# Reading a minibinder's interface with a DUF1285 protein

The starting design is a helical minibinder of 80 residues, modelled against a bacterial DUF1285 domain-containing protein.

Target sequence: MARAGFTAISSGKIRFGKDGRWYSDDEPIPNRAICRLFSRALKVQPNGRGRLELGEDKADVTIEDTPWVVVAVEGDPARGFTVVLNDETREPLDPASLRVGAENVLYCRVKGGHEARFLRPAYYDLLRHAEPDEGGRVVLPVGGRRVPLGERPA

Starting design: SVSESSFANMTLNALLLAYGAFFAQPGKTKEEAGEEVRRRIRASRLSESAKRFLEKVLEVVVESDESDDDLIEFYRRKAR

Predicted complex (target, then binder):
């Protein structure tokens, strides 16, 4: 049997999924307080790898897509938007950071420059303010700009 | 490896299973479950750094005001 504890943690057994859930040994971690702790302790290294830092103690983790996810969006185009992250923190949305990636997934930048994947509910929070554009595409009118949000879901 | 016996190993899942198993018993408190799991962490053959890490995670679980139903269900699913 492999050595437990930090060896198991550092071997990539702890993973942050693109769905915004933390996994241990490929099972969702069932406690929200632990998941919040992990996302708030997460440091992204220059090579893109993740590491949990709890004081002096460190554990390597795997990041499937982005190190944080957007779970909700609050606000409106006139006041500006706020993204709510999976660690329950809030940041102003920078509309210039919005990017549509593969599979019509929306991303923004949070935590001083790291990408965050929008989960579907957060994407729909923005879509409520979107306008149609060419070819079934949609745009968000914000800050005097028309920011692409990808293709309108069926 | 030869130096890691099955007794000595404590993973995050093992910690959560132990906590859930203890807390699922009638009349047990979060504090009692936390003390039992801490005892198991300290008795393990993990490094001191690993023990401290797991103890910090355990404190979050014990001090959380959220429902432990998900942890109890996790234990019960594994016990079936």
């Amino acid at each position: 049997m492999a050595r437990a504890g930090f060896t198991a943690i550092s071997s990539g057994k702890i993973r942050f999924g693109k769905d915004g859930r933390w996994y241990s040994d490929d099972e969702p971690i069932p406690n929200r307080a632990i998941c919040r702790l992990f996302s708030r302790a997460l440091k992204v290294q220059p090579n893109g790898r993740g590491r949990l830092e709890l004081g002096e103690d460190k554990a390597d983790v795997t990041i499937e897509d982005t190190p944080w996810v957007v779970v909700a969006v609050e606000g409106d185009p006139a006041r500006g938007f706020t993204v709510v992250l999976n660690d329950e923190t809030r940041e102003p949305l920078d509309p210039a950071s919005l990017r549509v990636g593969a599979e019509n997934v929306l991303y923004c930048r949070v935590k001083g420059g790291h990408e965050a994947r929008f989960l579907r509910p957060a994407y729909y929070d923005l879509l409520r303010h979107a306008e149609p554009d060419e070819g079934g595409r949609v745009v968000l009118p914000v800050g005097g700009r028309r920011v692409p949000l990808g293709e309108r879901p069926a | 490896s030869v130096s890691e016996s099955s007794f000595a190993n404590m993973t995050l899942n093992a910690l959560l299973l132990a906590y859930g198993a203890f807390f699922a018993q009638p009349g047990k408190t979060k504090e009692e479950a936390g003390e039992e799991v801490r005892r198991r962490i300290r008795a393990s053959r993990l490094s001191e750094s690993a023990k401290r890490f797991l103890e910090k995670v355990l404190e979050v679980v014990v001090e959380s005001d959220e429902s432990d139903d998900d942890l109890i269900e996790f234990y019960r699913r594994k016990a079936r």

The binder's third helix lays F53, V57, V60 and V61 across a hydrophobic patch that includes target I34, L37, F38 and L54. Helix 1 sits beside target S24, helix 4 reaches target E27 and P30, and a loop meets the start of a target helix at R32.

All structures and outcomes here come from computational prediction, so real binding may differ. Each variant makes one substitution in the best design so far, called the parent.

## 1. F53W

Problem: Binder F53, in helix 3, nestles among target F6, I9, F38, L54 and A59. How does tryptophan fare in its place?

Solution: The variant underperforms the parent in silico and is dropped. W53 keeps target F38, L54 and A59 and adds L52, but leaves F6 and I9 as the binder shifts. New contacts form elsewhere, yet the larger ring probably fits this patch less comfortably.

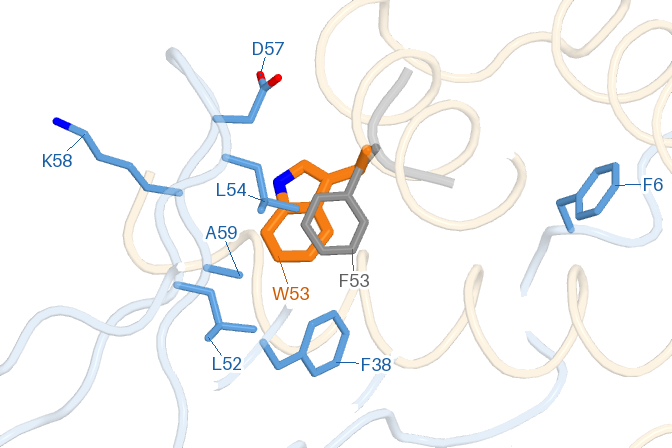
F53W near target F6, F38, L52 and L54, with the old side chain gray, the new one orange and target residues blue. Only one of the repeated predictions is pictured each time, with dashes for its possible hydrogen bonds; only those that persist from model to model count as bonds in the text.

## 2. E66V

Problem: Binder loop residue E66 lies against target N31 and R32 and hydrogen-bonds to the backbone of R32 and A33. What happens with valine?

Solution: It underperforms by a wide margin in silico, and the parent stays. The variant cannot be placed reliably on the target. A carboxylate suits the exposed backbone NH groups at the start of a helix, so valine likely removes an anchor.

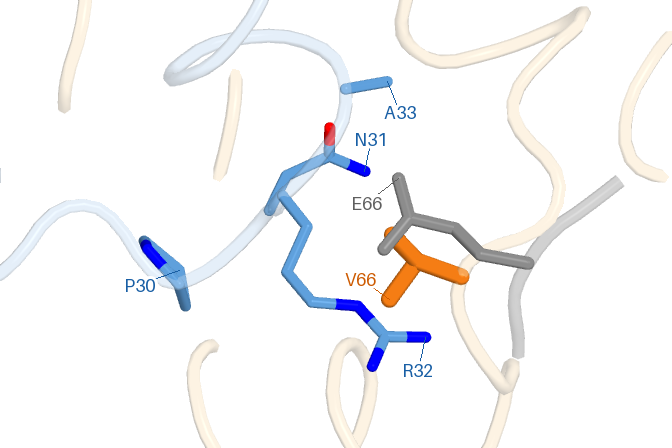
E66V laid onto the parent's pose, beside target P30, N31, R32 and A33.

## 3. K56L

Problem: In helix 3, binder K56 rests on target L54, hydrogen-bonds to its backbone and forms a salt bridge with target D57. What does leucine do here?

Solution: In silico, the variant underperforms, so lysine remains. L56 touches target L37 and L54, while the pose moves and binder V60 loses target L37. The added hydrophobic contact apparently cannot repay the loss of lysine's polar bonds.

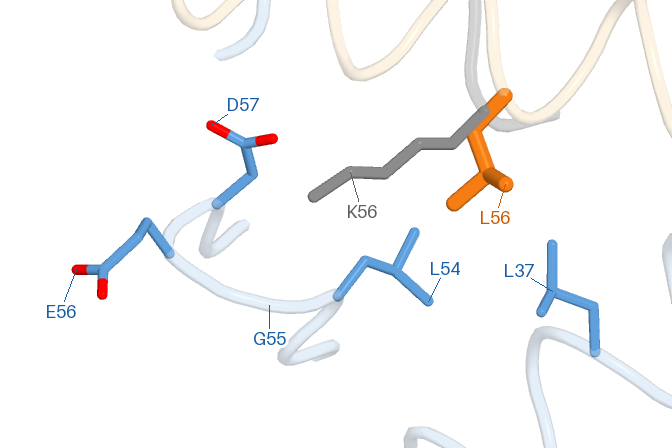
K56L with target L37, L54 and D57.

## 4. L12F

Problem: Binder L12, in helix 1, sits against target S24, I29 and F38. How does phenylalanine compare?

Solution: Phenylalanine underperforms leucine in silico and is not kept. It contacts target I29, I34 and F38, but the binder moves, and its N13 loses a hydrogen bond to the backbone of target S24. The ring may be too bulky for helix 1 to settle as before.

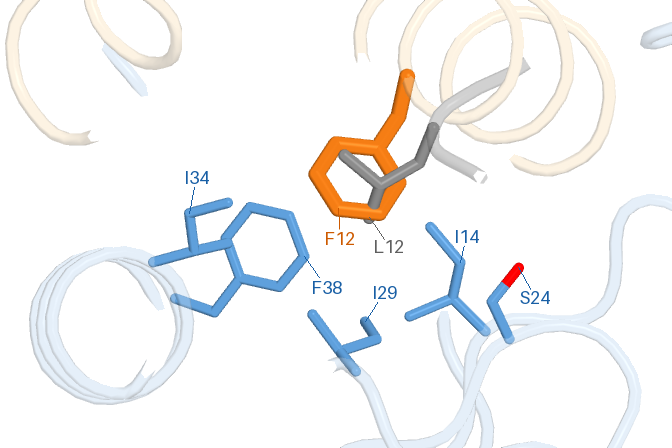
L12F among target S24, I29, I34 and F38.

## 5. S64R

Problem: Binder S64, in a loop, only grazes target A33. What follows from substituting arginine?

Solution: The parent stays, as this variant underperforms in silico. R64 leans on target A33 but comes close to the positive charge of target R36. In the altered pose, binder E66 pairs with that R36 and gives up its hold on target R32. Repulsion and a disturbed E66 anchor may both contribute.

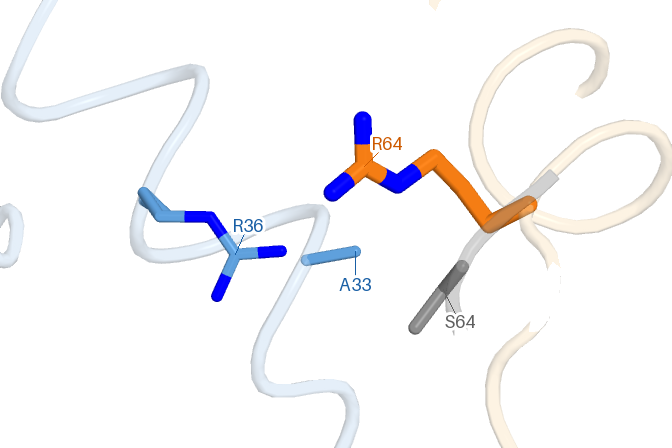
S64R beside target A33 and R36.

## 6. M10P

Problem: Binder M10, in helix 1, has no consistent contact with the target. What is the effect of proline?

Solution: M10P outperforms the parent in silico and takes its place. P10 merely brushes target S11, the pose changes, and binder N13 loses its packing and backbone hydrogen bond with target S24. These contacts do not explain the gain. Proline restricts the backbone and may reshape the early part of helix 1.

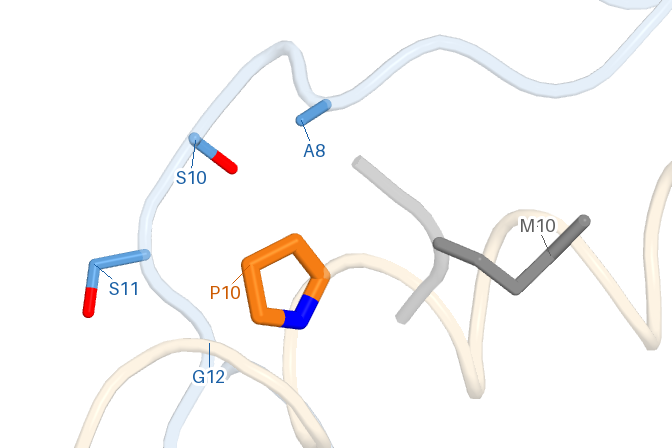
M10P near target S10, S11 and G12, with the old binder laid onto the new pose.

## 7. N9K

Problem: In the new parent, binder N9 in helix 1 lies along target G12, K13 and I14, hydrogen-bonding to the G12 backbone. How does lysine fare?

Solution: The two are about level in silico, and N9 stays. K9 instead meets target D25 and forms a salt bridge, seemingly trading one polar interaction for another of similar worth.

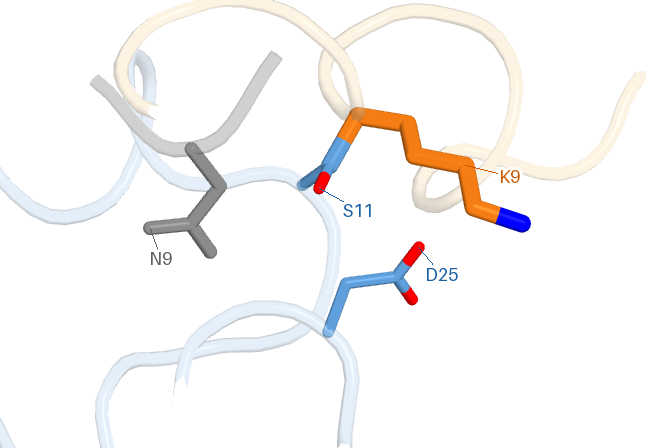
N9K with target S11 and D25, the old binder overlaid on the new pose.

## 8. N9Y

Problem: Binder N9 still contacts target G12, K13 and I14. What if it becomes tyrosine?

Solution: This variant roughly matches the parent in silico and is not adopted. Y9 keeps those neighbors, reaches target A59 and D60, and hydrogen-bonds to the backbone of target D60 and V61 in place of G12. Since asparagine, lysine and tyrosine fare alike, this position probably contributes little that is specific.

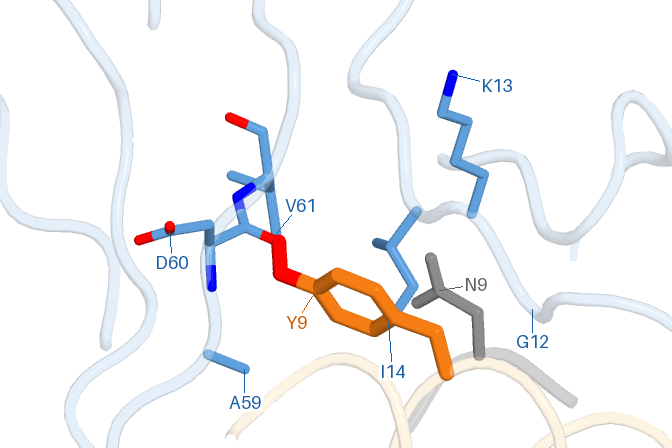
N9Y with target G12, K13, I14, A59, D60 and V61.

## 9. V57I

Problem: Binder V57, in helix 3, presses against target I34 and F38. What does isoleucine change?

Solution: Isoleucine outperforms valine in silico and joins P10 in the parent. I57 touches the same target residues, while binder F53 loses contact with target F38. The extra carbon plausibly fills the hydrophobic space more fully while keeping valine's branched shape.

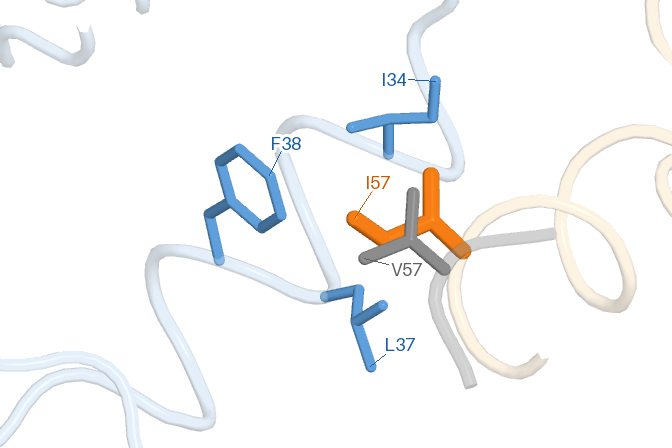
V57I against target I34, L37 and F38.

## 10. L12G

Problem: In this parent, binder L12 rests on target F38. What happens with glycine, which has no side chain?

Solution: The variant underperforms heavily in silico and is discarded. G12 makes no lasting contact, the binder shifts, and its F53 and K56 lose some of their interactions. Glycine likely leaves a gap and loosens the helix. Together with L12F, this suggests a preference for a medium-sized hydrophobic side chain.

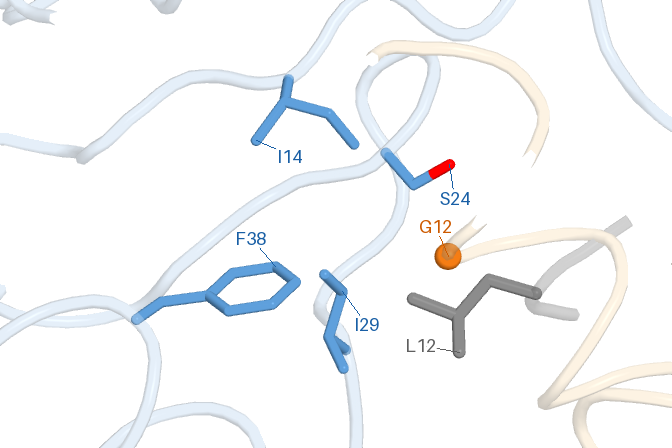
L12G with target I14, S24, I29 and F38.

## 11. L15R

Problem: Binder L15, in helix 1, does not steadily touch the target. How does the design respond to arginine?

Solution: In silico it greatly underperforms the parent, which is retained. R15 makes no stable contact either, but the pose changes and binder R52 loses its salt bridge to target D57. The effect looks indirect: leucine may support the binder's own core, where a charge would be disruptive.

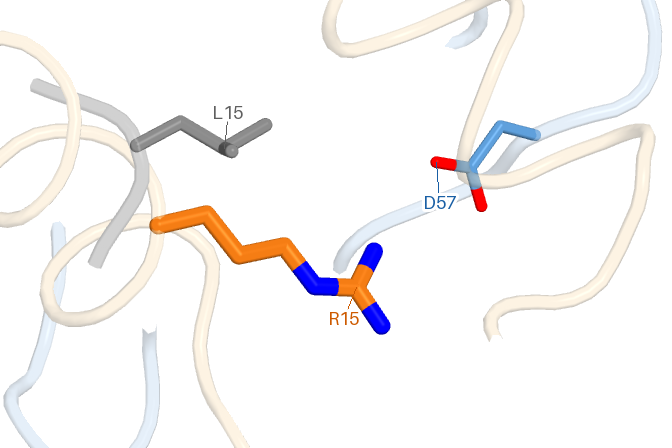
L15R and target D57, with the old binder superimposed on the new pose.

## 12. S49Y

Problem: Binder S49, in helix 3, hydrogen-bonds to target D57. What comes of placing tyrosine here?

Solution: S49Y underperforms in silico, so serine stays. The ring lies against target D57, but the hydrogen bond is gone, as is the contact between binder F53 and target K58. Tyrosine's hydroxyl probably sits too far out to do serine's job.

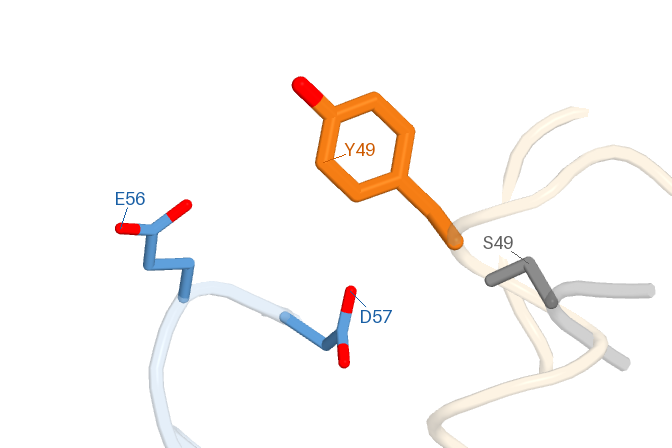
S49Y beside target E56 and D57.

## 13. K78M

Problem: From helix 4, binder K78 forms a salt bridge with target E27. How does uncharged methionine compare?

Solution: Methionine underperforms lysine in silico and is set aside. M78 finds no regular partner on the target, and binder F53 and V60 also lose some packing. Because the side chains are similar in length, the missing charge is the likely cause.

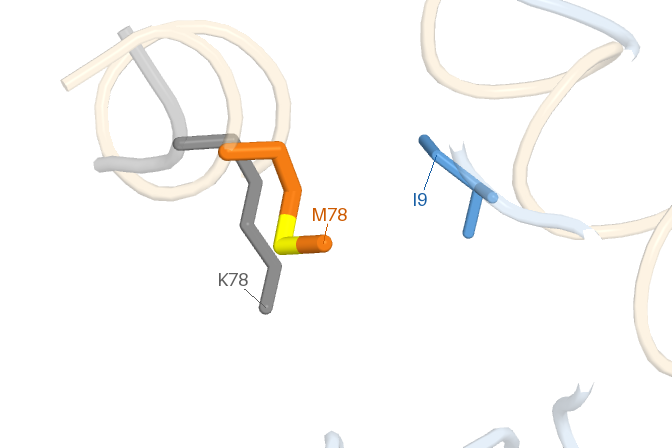
K78M with target I9, the old binder laid onto the new pose.

## 14. L71I

Problem: Binder L71, in helix 4, touches target P30. What does its isomer isoleucine do?

Solution: The variant outperforms in silico and becomes the parent, carrying P10 and I57 along. I71 keeps target P30 and also reaches N31. Branching nearer the backbone seems to match the contour of this target loop more closely.

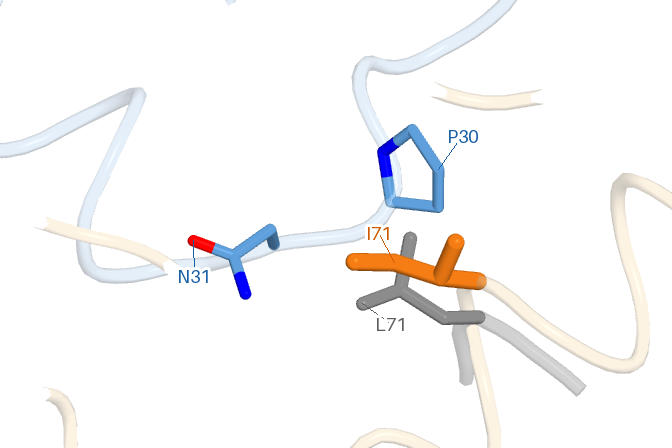
L71I against target P30 and N31.

## 15. R45K

Problem: Binder R45 sits in a loop, without a persistent target contact. What happens when it becomes lysine?

Solution: Performance in silico is essentially unchanged, and the parent stands. The pose moves, but K45 does not engage the target either. A swap that preserves charge away from the interface presumably matters little.

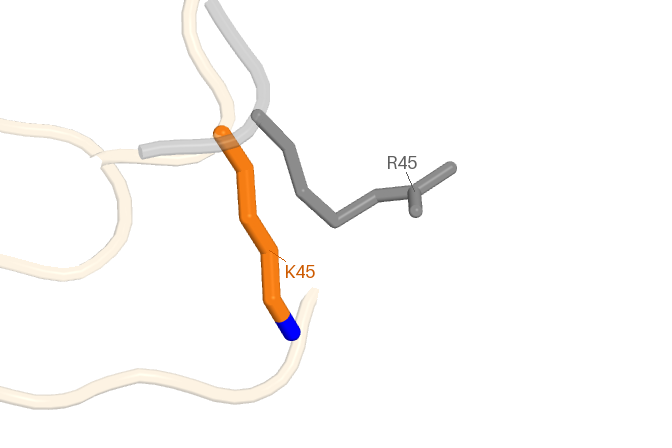
R45K, with no target residue near enough to be drawn.

## 16. R52T

Problem: Binder R52, in helix 3, lies against target D57 and forms a salt bridge with it. How does threonine fare?

Solution: It underperforms in silico, leaving arginine in place. T52 hardly reaches target D57, although binder L54 gains a contact with target F6. A short, neutral side chain cannot keep the salt bridge, which probably accounts for the decline.

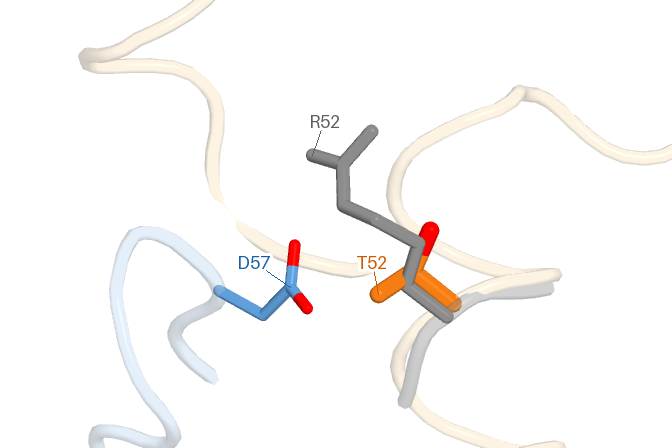
R52T beside target D57.

## What this target wants

The best design combines M10P, V57I and L71I. It far outperforms the starting design in silico, and its interface is predicted with confidence.

Final design: SVSESSFANPTLNALLLAYGAFFAQPGKTKEEAGEEVRRRIRASRLSESAKRFLEKILEVVVESDESDDDIIEFYRRKAR

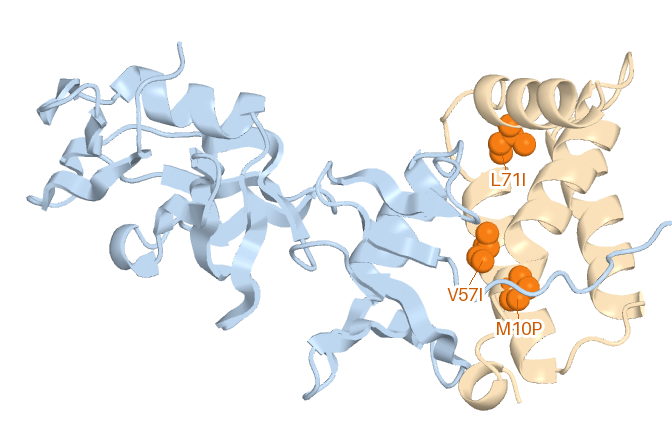
The final complex, with the target pale blue, the binder pale orange and the side chains changed by M10P, V57I and L71I as orange spheres.

The predictions favor a closely fitted hydrophobic center. Binder L12, I57, V60 and V61 cover the patch around target I34 and F38, while binder F53 lies by target L52, L54 and A59. Isoleucine is preferred to valine at binder position 57, and to leucine at 71, beside target P30 and N31. Proline is favored at binder position 10, for reasons the contacts leave open.

Around that center, the predictions favor specific polar partners: binder E66 for the backbone of target R32 and A33, a small hydroxyl at binder 49 and a long positive side chain at 52 for target D57, and lysines at binder 56 and 78, near target L54 and E27 respectively. Binder positions 9 and 45 tolerate the substitutions tried.

They disfavor larger rings at binder positions 12 and 53, a positive charge near target R36, and replacements that remove those polar bonds. The largest predicted penalties come from glycine at binder position 12, valine at 66 and arginine at 15, a position that appears to matter even without a steady hold on the target.